Student: What is the target here? I have its sequence and a starting binder.
Target, a molybdopterin-binding protein from Bacillota: MGVWEKGGRDVINKAVIIPTGDELREGIVLDTDSPMIMQVLLSMNGRCNIIRNEPIADRENLITDCIEGYVFKSVDLIILIGGSGGGHRHSTTLGKDFTHSSLELLLEEKYSSELYGKNGHMWSKLLCGIIGNTMVINVPGPFQEARAAIEAFKKAYEQDEKDLKNINLKMMESVKAQYGV
Starting binder, a 69-residue minibinder: MGIRVDTPEEREIARKYRPEFQELYDLNDEIMENDDEFSEAKRAELAKELKEALDELEEAMKKLEEKLR

Here is the predicted structure of the unmutated complex.
């Protein structure tokens, strides 16, 4: 039984952090998001078991295999960090990095929101959904945006928000605030 | 993703902090792998150690950002 069923659980007992991106594997980006997300998860539940998966290359099959493995183990929450969905993409159709496409293939119940910059480029795409008993979200790669997203998730969760759309919108509104919009 | 390091100099600076990240993850893994064996007192002790490691890493990241501006 997952954290999102009505009779049930108010506490995230087992969470997985999955950093994604070729740049993380190559050492071009230092993952400061994972320790921050661990702090937030522990502030929600001091007994939370947190698995930090080693960074996964930005390839659809690797990301989907990883998510499915943790769903099979019935973890309560999976948090994907990043992808290159913001800033450098000039497409409004499908997410062009594999993190977004992997989520869209796997999520059984889902909601997504998109943030676009002044020049029409997509800055961020956030998804929130459920697979089996596991909730899955992503956060943007930049530290300030990731922190804004996960803290909004914490706030919504602690207020017993159950609607995926509302959770997703609250996370995106917090991310938008980082851009001054 | 976190802090971007584009130049070889920036990458070398960032490499100094990778052992601290690994030490944090190793401590967290040890806690998870033995969670069902811990008394409440031991769990509280390890939670404190993990929090201290996270606080130390946060301070290290601030120093790194200052160097990278």
């Amino acid at each position: 039984m997952g954290v999102w069923e009505k009779g049930g659980r108010d506490v995230i007992n087992k969470a997985v952090i999955i950093p994604t991106g070729d740049e993380l594997r190559e050492g071009i980006v230092l993952d400061t998001d994972s320790p921050m997300i661990m702090q937030v998860l522990l502030s929600m539940n001091g007994r939370c078991n947190i698995i930090r998966n080693e960074p996964i290359a930005d390839r659809e099959n690797l990301i989907t295999d990883c998510i499915e493995g943790y769903v099979f183990k019935s973890v309560d929450l999976i948090i994907l960090i990043g992808g290159s969905g913001g800033g450098h993409r000039h497409s409004t159709t499908l997410g062009k990095d594999f993190t977004h496409s992997s989520l869209e293939l796997l999520l059984e119940e889902k909601y997504s929101s998109e943030l676009y910059g002044k020049n029409g480029h997509m800055w961020s795409k956030l998804l929130c959904g459920i697979i089996g008993n596991t909730m899955v979200i992503n956060v943007p790669g930049p530290f300030q945006e990731a922190r804004a997203a996960i803290e909004a998730f914490k706030k919504a969760y602690e207020q017993d928000e159950k609607d995926l759309k509302n959770i997703n919108l609250k996370m995106m509104e917090s991310v938008k605030a980082q851009y001054g919009v | 993703m976190g802090i971007r390091v584009d130049t070889p100099e920036e990458r070398e600076i960032a490499r100094k902090y990778r052992p601290e990240f690994q030490e944090l993850y190793d401590l967290n893994d040890e806690i998870m792998e033995n969670d069902d064996e811990f008394s409440e007192a031991k769990r509280a002790e390890l939670a404190k150690e993990l929090k201290e490691a996270l606080d130390e890493l946060e301070e290290a990241m601030k120093k790194l950002e200052e160097k990278l501006r």

Tutor: This family handles molybdopterin, the organic part of the molybdenum cofactor, and the sequence may be just one domain. Everything we discuss is computed: both the structures and the direction of each binding change are predictions that no experiment has confirmed.

Student: What does the site look like?

Tutor: It has a greasy centre, with target Leu30, Pro35, Met38 and Leu42, and a charged rim that includes Glu23, Arg47, Arg52 and Arg147. Target Gly27 to Asp31 and Gly141 offer exposed backbone. The binder lays its first residues along that backbone and covers the centre with two helices. Helix 1 brings Phe21 and Tyr25, and helix 2 brings Leu46, Leu50, Leu54 and Leu57.

Student: Take D35Y first, in the binder's loop between the helices. Is it a stronger binder, a weaker one, or no change?

Tutor: A weaker binder, by prediction, so the start remains the best design so far. Asp35 only grazes target Asn49, while Tyr35 rests against it. Meanwhile binder Val5 loses its backbone pairing with target Ile28. The larger aromatic ring may gain its local contact at the expense of the fit elsewhere.

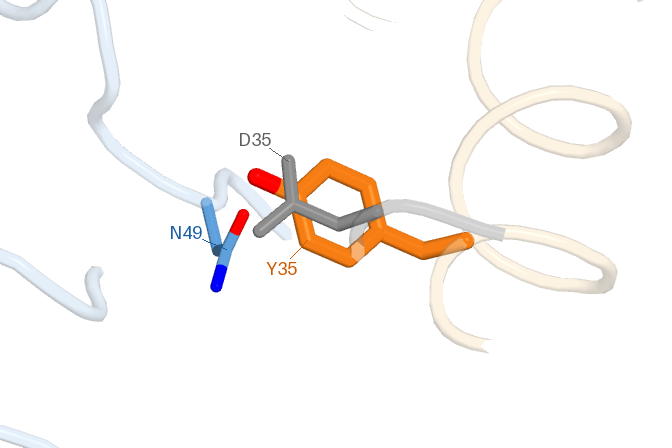
Close-up of D35Y, with the old side chain in gray, the new one in orange and target Asn49 in blue. Here and below, any dashes link polar atoms that lie close in one sampled model; the description keeps to bonds found in a majority of the models.

Student: Next is M32V, at the end of helix 1. Gain, loss or no change?

Tutor: A predicted gain, and Val32 is carried forward. Met32 lies against target Ile50 and Ile51, whereas the shorter Val32 only brushes Asn49, Ile50 and Ile51. Contact shrinks while the prediction improves, so the contacts don't explain this one.

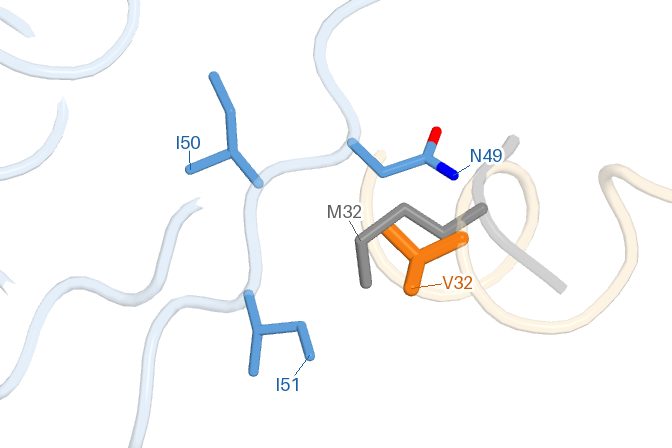
Close-up of M32V, with target Asn49, Ile50 and Ile51.

Student: Now a pair, F21Y + L50F, one change on each helix. Would it leave the binder binding any differently from the best design so far?

Tutor: Yes, far more weakly, according to the model, so neither change is kept. Phe21 touches target Leu30, Thr32 and Pro35, and Tyr21 keeps only Leu30. Leu50 sits on target Leu42, but Phe50 shifts to Met38. Binder Asn28 and Arg43 also lose contacts. A bulkier ring at 50 may disturb the helix packing, but this round can't separate the two changes.

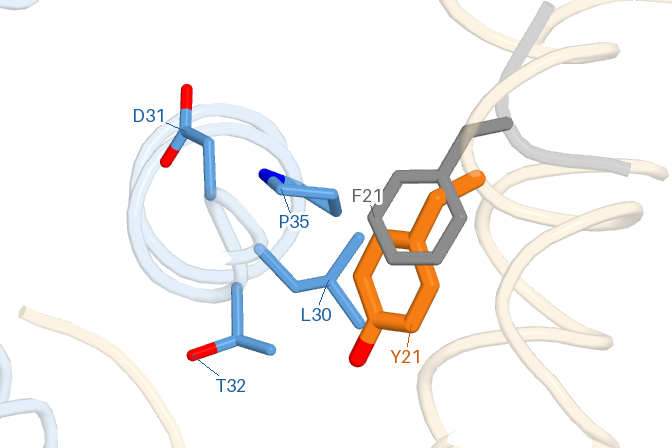
Close-up of F21Y from the pair F21Y + L50F, with target Leu30, Asp31, Thr32 and Pro35.

Student: What about M1F + I3L, both in the opening strand-like stretch? Does it reduce the affinity?

Tutor: No, the predicted affinity stays about as it was, and the best design so far is unchanged. Phe1 reaches more of the target than Met1 did, adding Leu24, Ile81 and Gly82 to Val29 and Gly141. However, the backbone pairing of binder residues 1 and 2 with Gly141 is lost, which may offset that. Leu3 keeps Ile3's contacts with Leu30 and Thr32.

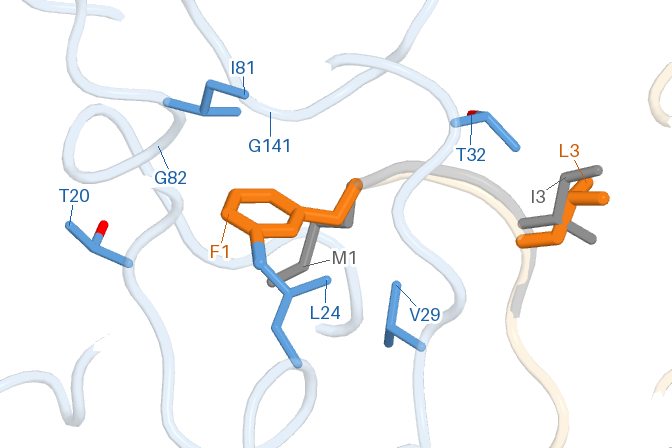
Close-up of M1F + I3L, with target Thr20, Leu24, Val29, Thr32, Ile81, Gly82 and Gly141.

Student: Then L54Q, in the middle of helix 2. Is it harmful or helpful to the complex?

Tutor: Harmful, and by a large margin in the predictions, so Leu54 stays. It nestles against target Pro35, Met38 and Gln39. With Gln54 the model can't settle on a trustworthy placement, so there are no new contacts to read. A polar side chain is probably a poor match for this greasy surface.

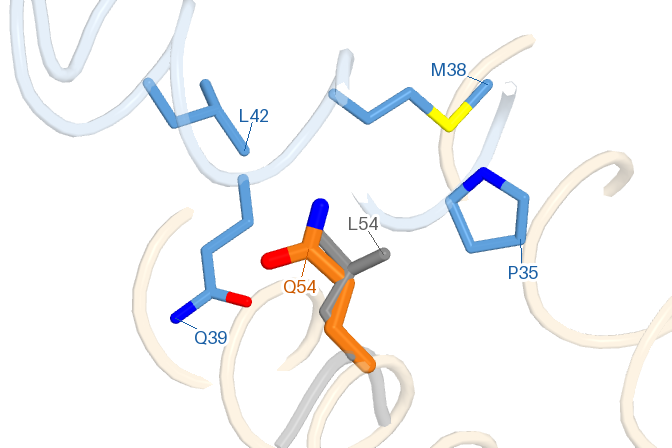
Close-up of L54Q, with target Pro35, Met38, Gln39 and Leu42.

Student: Position 32 again, with V32I. How does it affect the way the binder recognises the target?

Tutor: Predicted recognition looks essentially the same, so Val32 stays. Ile32 sits more firmly on target Ile51 than Val32 does, yet that brings no visible benefit. Both are compact and greasy, which may be all this spot asks for.

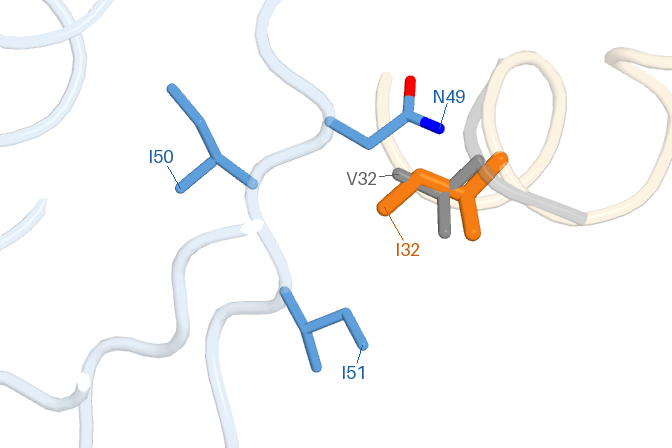
Close-up of V32I, with target Asn49, Ile50 and Ile51.

Student: M1G + A47G is next, one change at the very start and one on helix 2. Stronger, weaker or no change?

Tutor: A stronger binder, by prediction, and both glycines are carried forward. Met1 covers target Val29 and Gly141. Gly1 gives up that side-chain contact but keeps its backbone pairing with Gly141. Position 47 has no steady contact before or after. Some contacts of binder Gly2 and Phe21 also disappear, so the contacts don't account for the gain, and the round doesn't say which glycine matters.

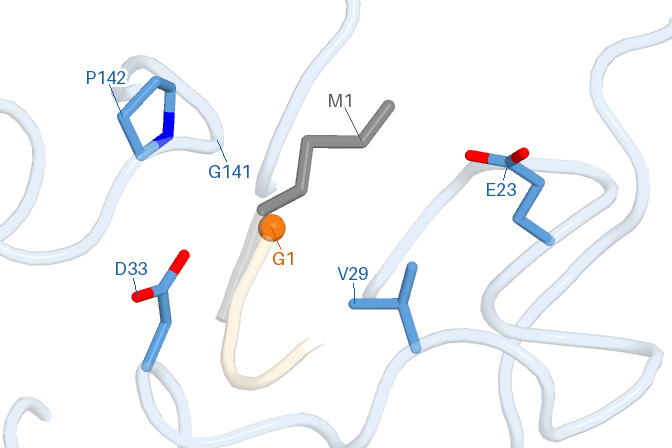
Close-up of M1G from the pair M1G + A47G, with target Glu23, Val29, Asp33, Gly141 and Pro142.

Student: K62D swaps a positive charge for a negative one late in helix 2. Gain, loss or no change?

Tutor: No change is predicted, and Lys62 stays. Neither side chain has a steady contact with the target, so a reversed charge here probably has little to act on.

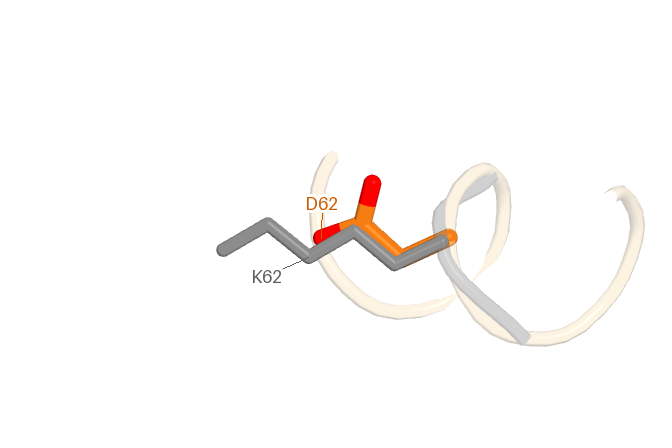
Close-up of K62D, with no target residue near enough to be drawn.

Student: Here is F21Y alone, on helix 1. Does the binder bind any differently with it?

Tutor: No, essentially no differently in the model, and Phe21 stays. Phe21 now only skims target Asp31 and Pro35, while Tyr21's side chain hydrogen-bonds to the backbone of Asp31. The ring is kept and the added hydroxyl finds a partner, which may be why it is tolerated. This shifts suspicion for the earlier pair towards L50F, though the background has changed since then.

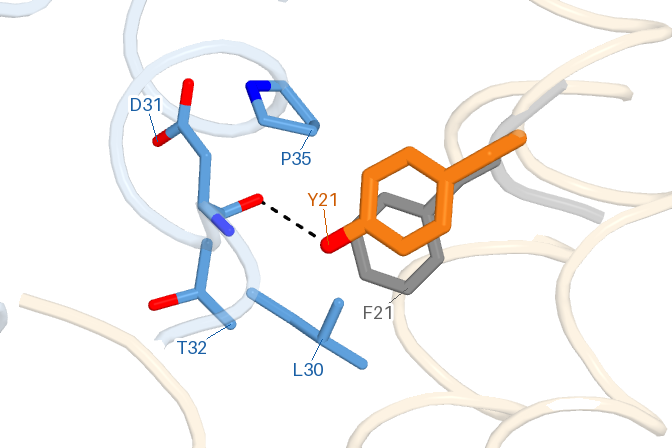
Close-up of F21Y, with target Leu30, Asp31, Thr32 and Pro35.

Student: And K42E, another charge reversal, near the start of helix 2? Does it reduce the affinity?

Tutor: No, the predicted affinity is left as it is, and Lys42 stays. Like position 62, position 42 has no steady target contact with either residue, so the charge seems to matter little.

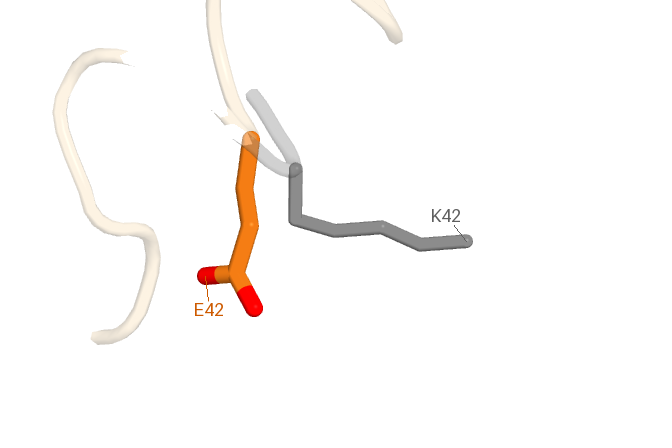
Close-up of K42E, with no target residue near enough to be drawn.

Student: Back to the loop with D35P. Harmful or helpful?

Tutor: Helpful, the model predicts, and Pro35 joins the best design so far. Asp35 hydrogen-bonds to target Asn49, and Pro35 touches nothing steadily. The binder's first two residues form new backbone hydrogen bonds with target Thr32 and Asp33, while Leu50 and Leu54 each lose a contact. Losing the negative charge can't be the whole reason, because Tyr35 lost it too and was predicted worse. The contacts leave this unexplained.

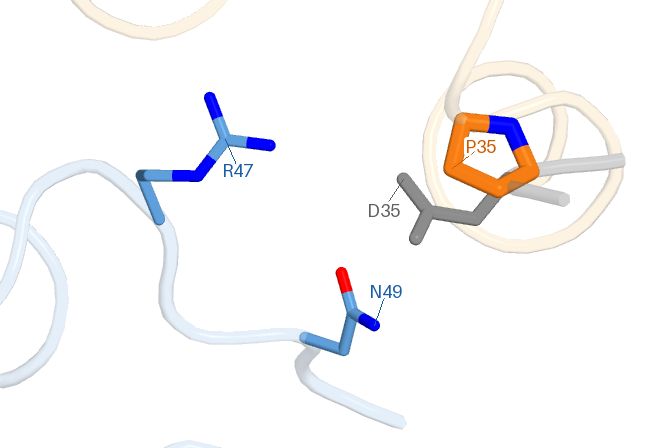
Close-up of D35P, with target Arg47 and Asn49.

Student: Y25F removes a hydroxyl from helix 1. What happens to recognition?

Tutor: It looks essentially the same in the predictions, and Tyr25 stays. Both rings cover target Ser34, Pro35, Met38 and Arg52. The hydroxyl makes no listed hydrogen bond here, so removing it probably costs little.

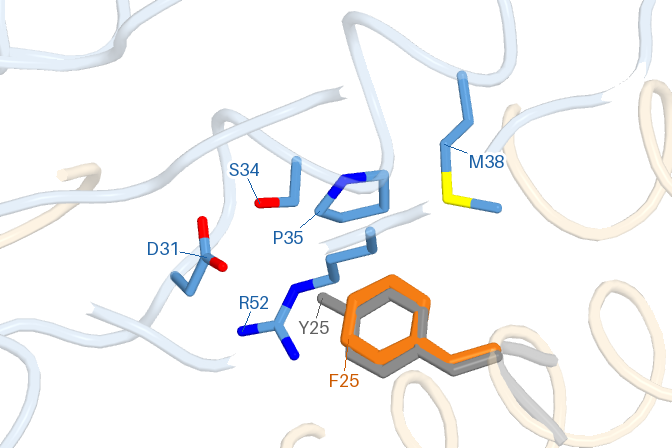
Close-up of Y25F, with target Asp31, Ser34, Pro35, Met38 and Arg52.

Student: E58A, towards the end of helix 2: stronger, weaker or no change?

Tutor: No change, as predicted, and Glu58 stays. That is instructive, because Glu58 forms a salt bridge with target Arg147 and a hydrogen bond with Gln144, and Ala58 has neither. These polar links at the rim may add little overall.

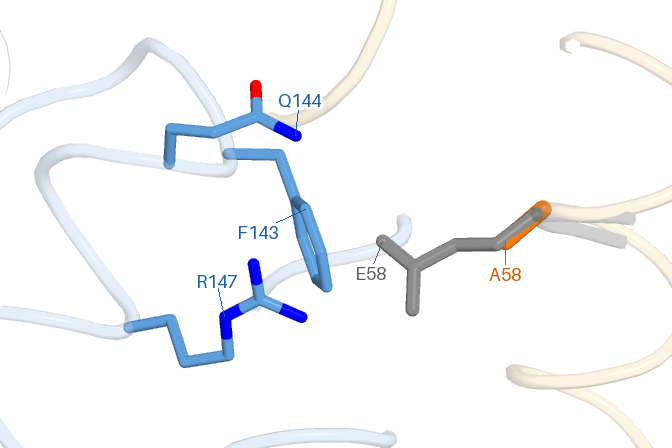
Close-up of E58A, with target Phe143, Gln144 and Arg147.

Student: Now L50N, on helix 2. Gain, loss or no change?

Tutor: A predicted loss, so Leu50 stays. Leu50 covers target Pro35, Met38 and Gln39, and Asn50 keeps only Pro35. A shorter, polar side chain likely gives up greasy contact that this surface favors.

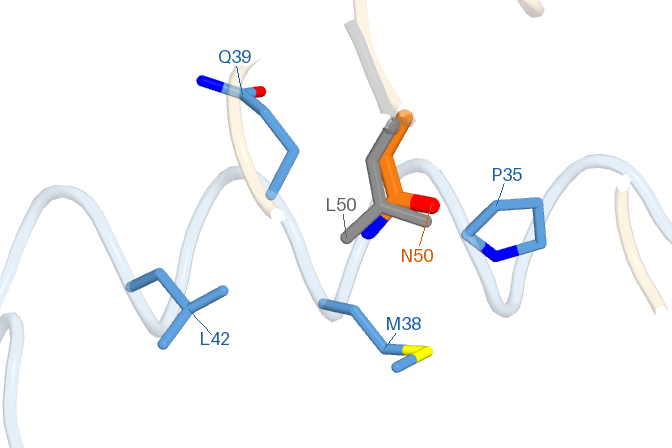
Close-up of L50N, with target Pro35, Met38, Gln39 and Leu42.

Student: Y25R + R43K changes both helices. Any difference from the best design so far?

Tutor: Essentially none, in the model's view, and neither change is kept. Arg25 loses Tyr25's contacts with Ser34, Pro35 and Met38 and sits beside target Arg52, a like charge. Lys43 gains contacts with target Leu42 and Arg47, plus hydrogen bonds to Asn49 and the backbone of Arg47 and Cys48. One may offset the other, but the pair can't show it.

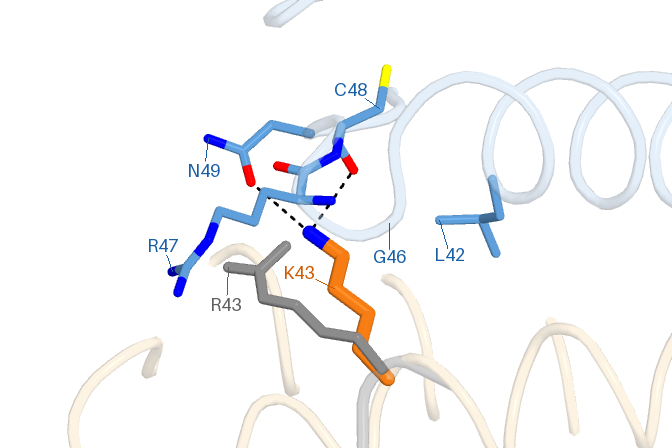
Close-up of R43K from the pair Y25R + R43K, with target Leu42, Gly46, Arg47, Cys48 and Asn49.

Student: L46S, early in helix 2: does it reduce the affinity?

Tutor: Yes, the predictions have it falling by a lot, so Leu46 stays. Leu46 sits on target Leu42, and Ser46 has no steady contact. Leu50 and Leu54 each lose a contact too. A small polar residue probably can't replace that greasy pairing.

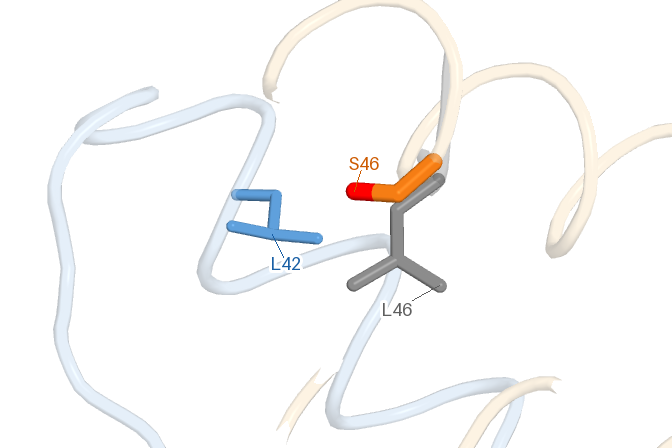
Close-up of L46S, with target Leu42.

Student: K51R keeps the positive charge on helix 2. Harmful or helpful?

Tutor: Neither; it is predicted to be roughly neutral, and Lys51 stays. Both side chains lie against target Gln39, and with charge and contact alike, little difference is expected.

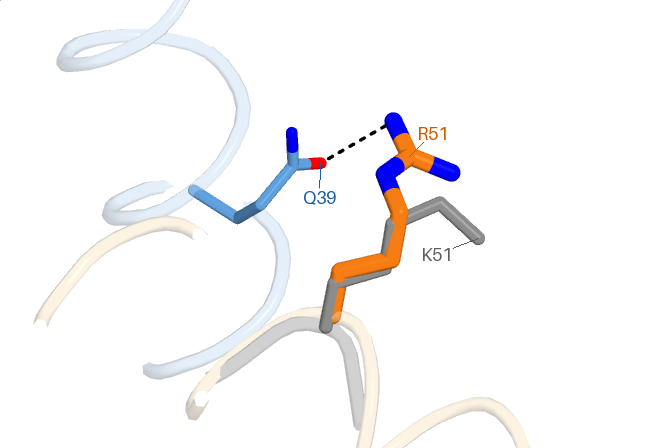
Close-up of K51R, with target Gln39.

Student: And G47A, which puts the alanine back on helix 2? How does recognition fare?

Tutor: It looks essentially the same by prediction, and Gly47 stays. Ala47 settles on target Leu42, which Gly47 only grazes, without visible benefit. This hints that M1G did more than A47G in their shared round, though Pro35 has been added since.

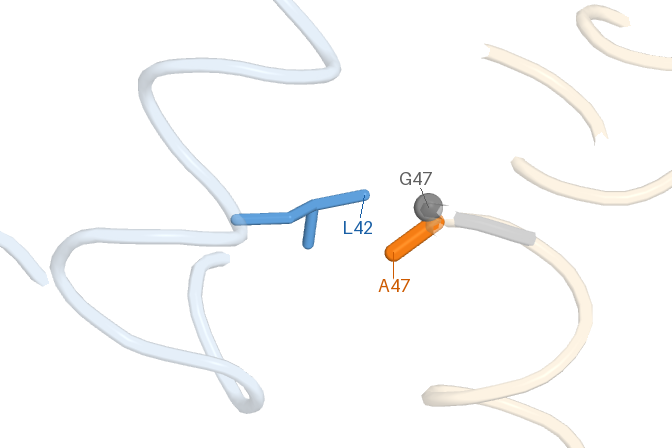
Close-up of G47A, with target Leu42.

Student: So where does the design end up?

Tutor: The overall best carries M1G, M32V, D35P and A47G, and is predicted to bind far better than the start.
Final design: GGIRVDTPEEREIARKYRPEFQELYDLNDEIVENPDEFSEAKRAELGKELKEALDELEEAMKKLEEKLR

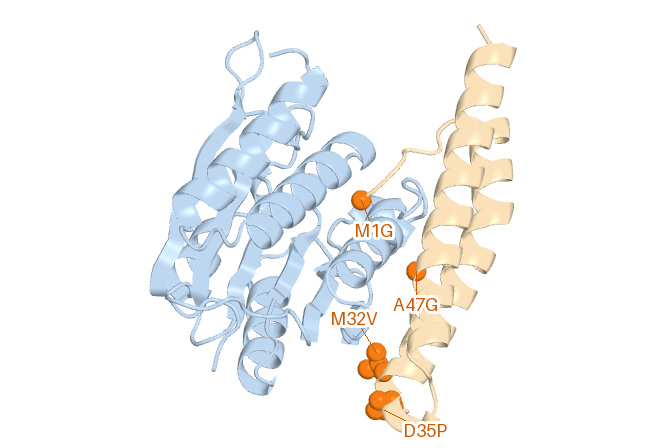
The whole final complex, with the target in pale blue, the binder in pale orange, and the side chains that differ from the start as orange spheres.

Student: What does this target want from a binder, then?

Tutor: Above all, the predictions favor leucine at binder positions 46, 50 and 54, facing target Pro35, Met38, Gln39 and Leu42. Every polar replacement tried there was predicted worse, and phenylalanine at 50 is suspect, though it was tested only alongside F21Y. Position 21 accepts Phe or Tyr, and 25 accepts Tyr or Phe; Arg25 passed only together with R43K. At 32, compact Val or Ile suits better than Met. In the loop at 35, Pro is favored over Asp, and Tyr is best avoided. Glycine at position 1 looks favorable, though it arrived with A47G, and position 47 takes Gly or Ala about equally.

Charge seems to count for less where it was tested: positions 42 and 62 tolerate reversal, and losing Glu58's salt bridge costs nothing visible. The salt bridges from binder Arg4 to Glu23 and from Glu40 to Arg47 were never tested, so their worth stays open. In short, protect the greasy leucine face first, and don't judge a change by its contacts alone, since all three predicted improvements came without a clear gain in side-chain contact at the changed positions.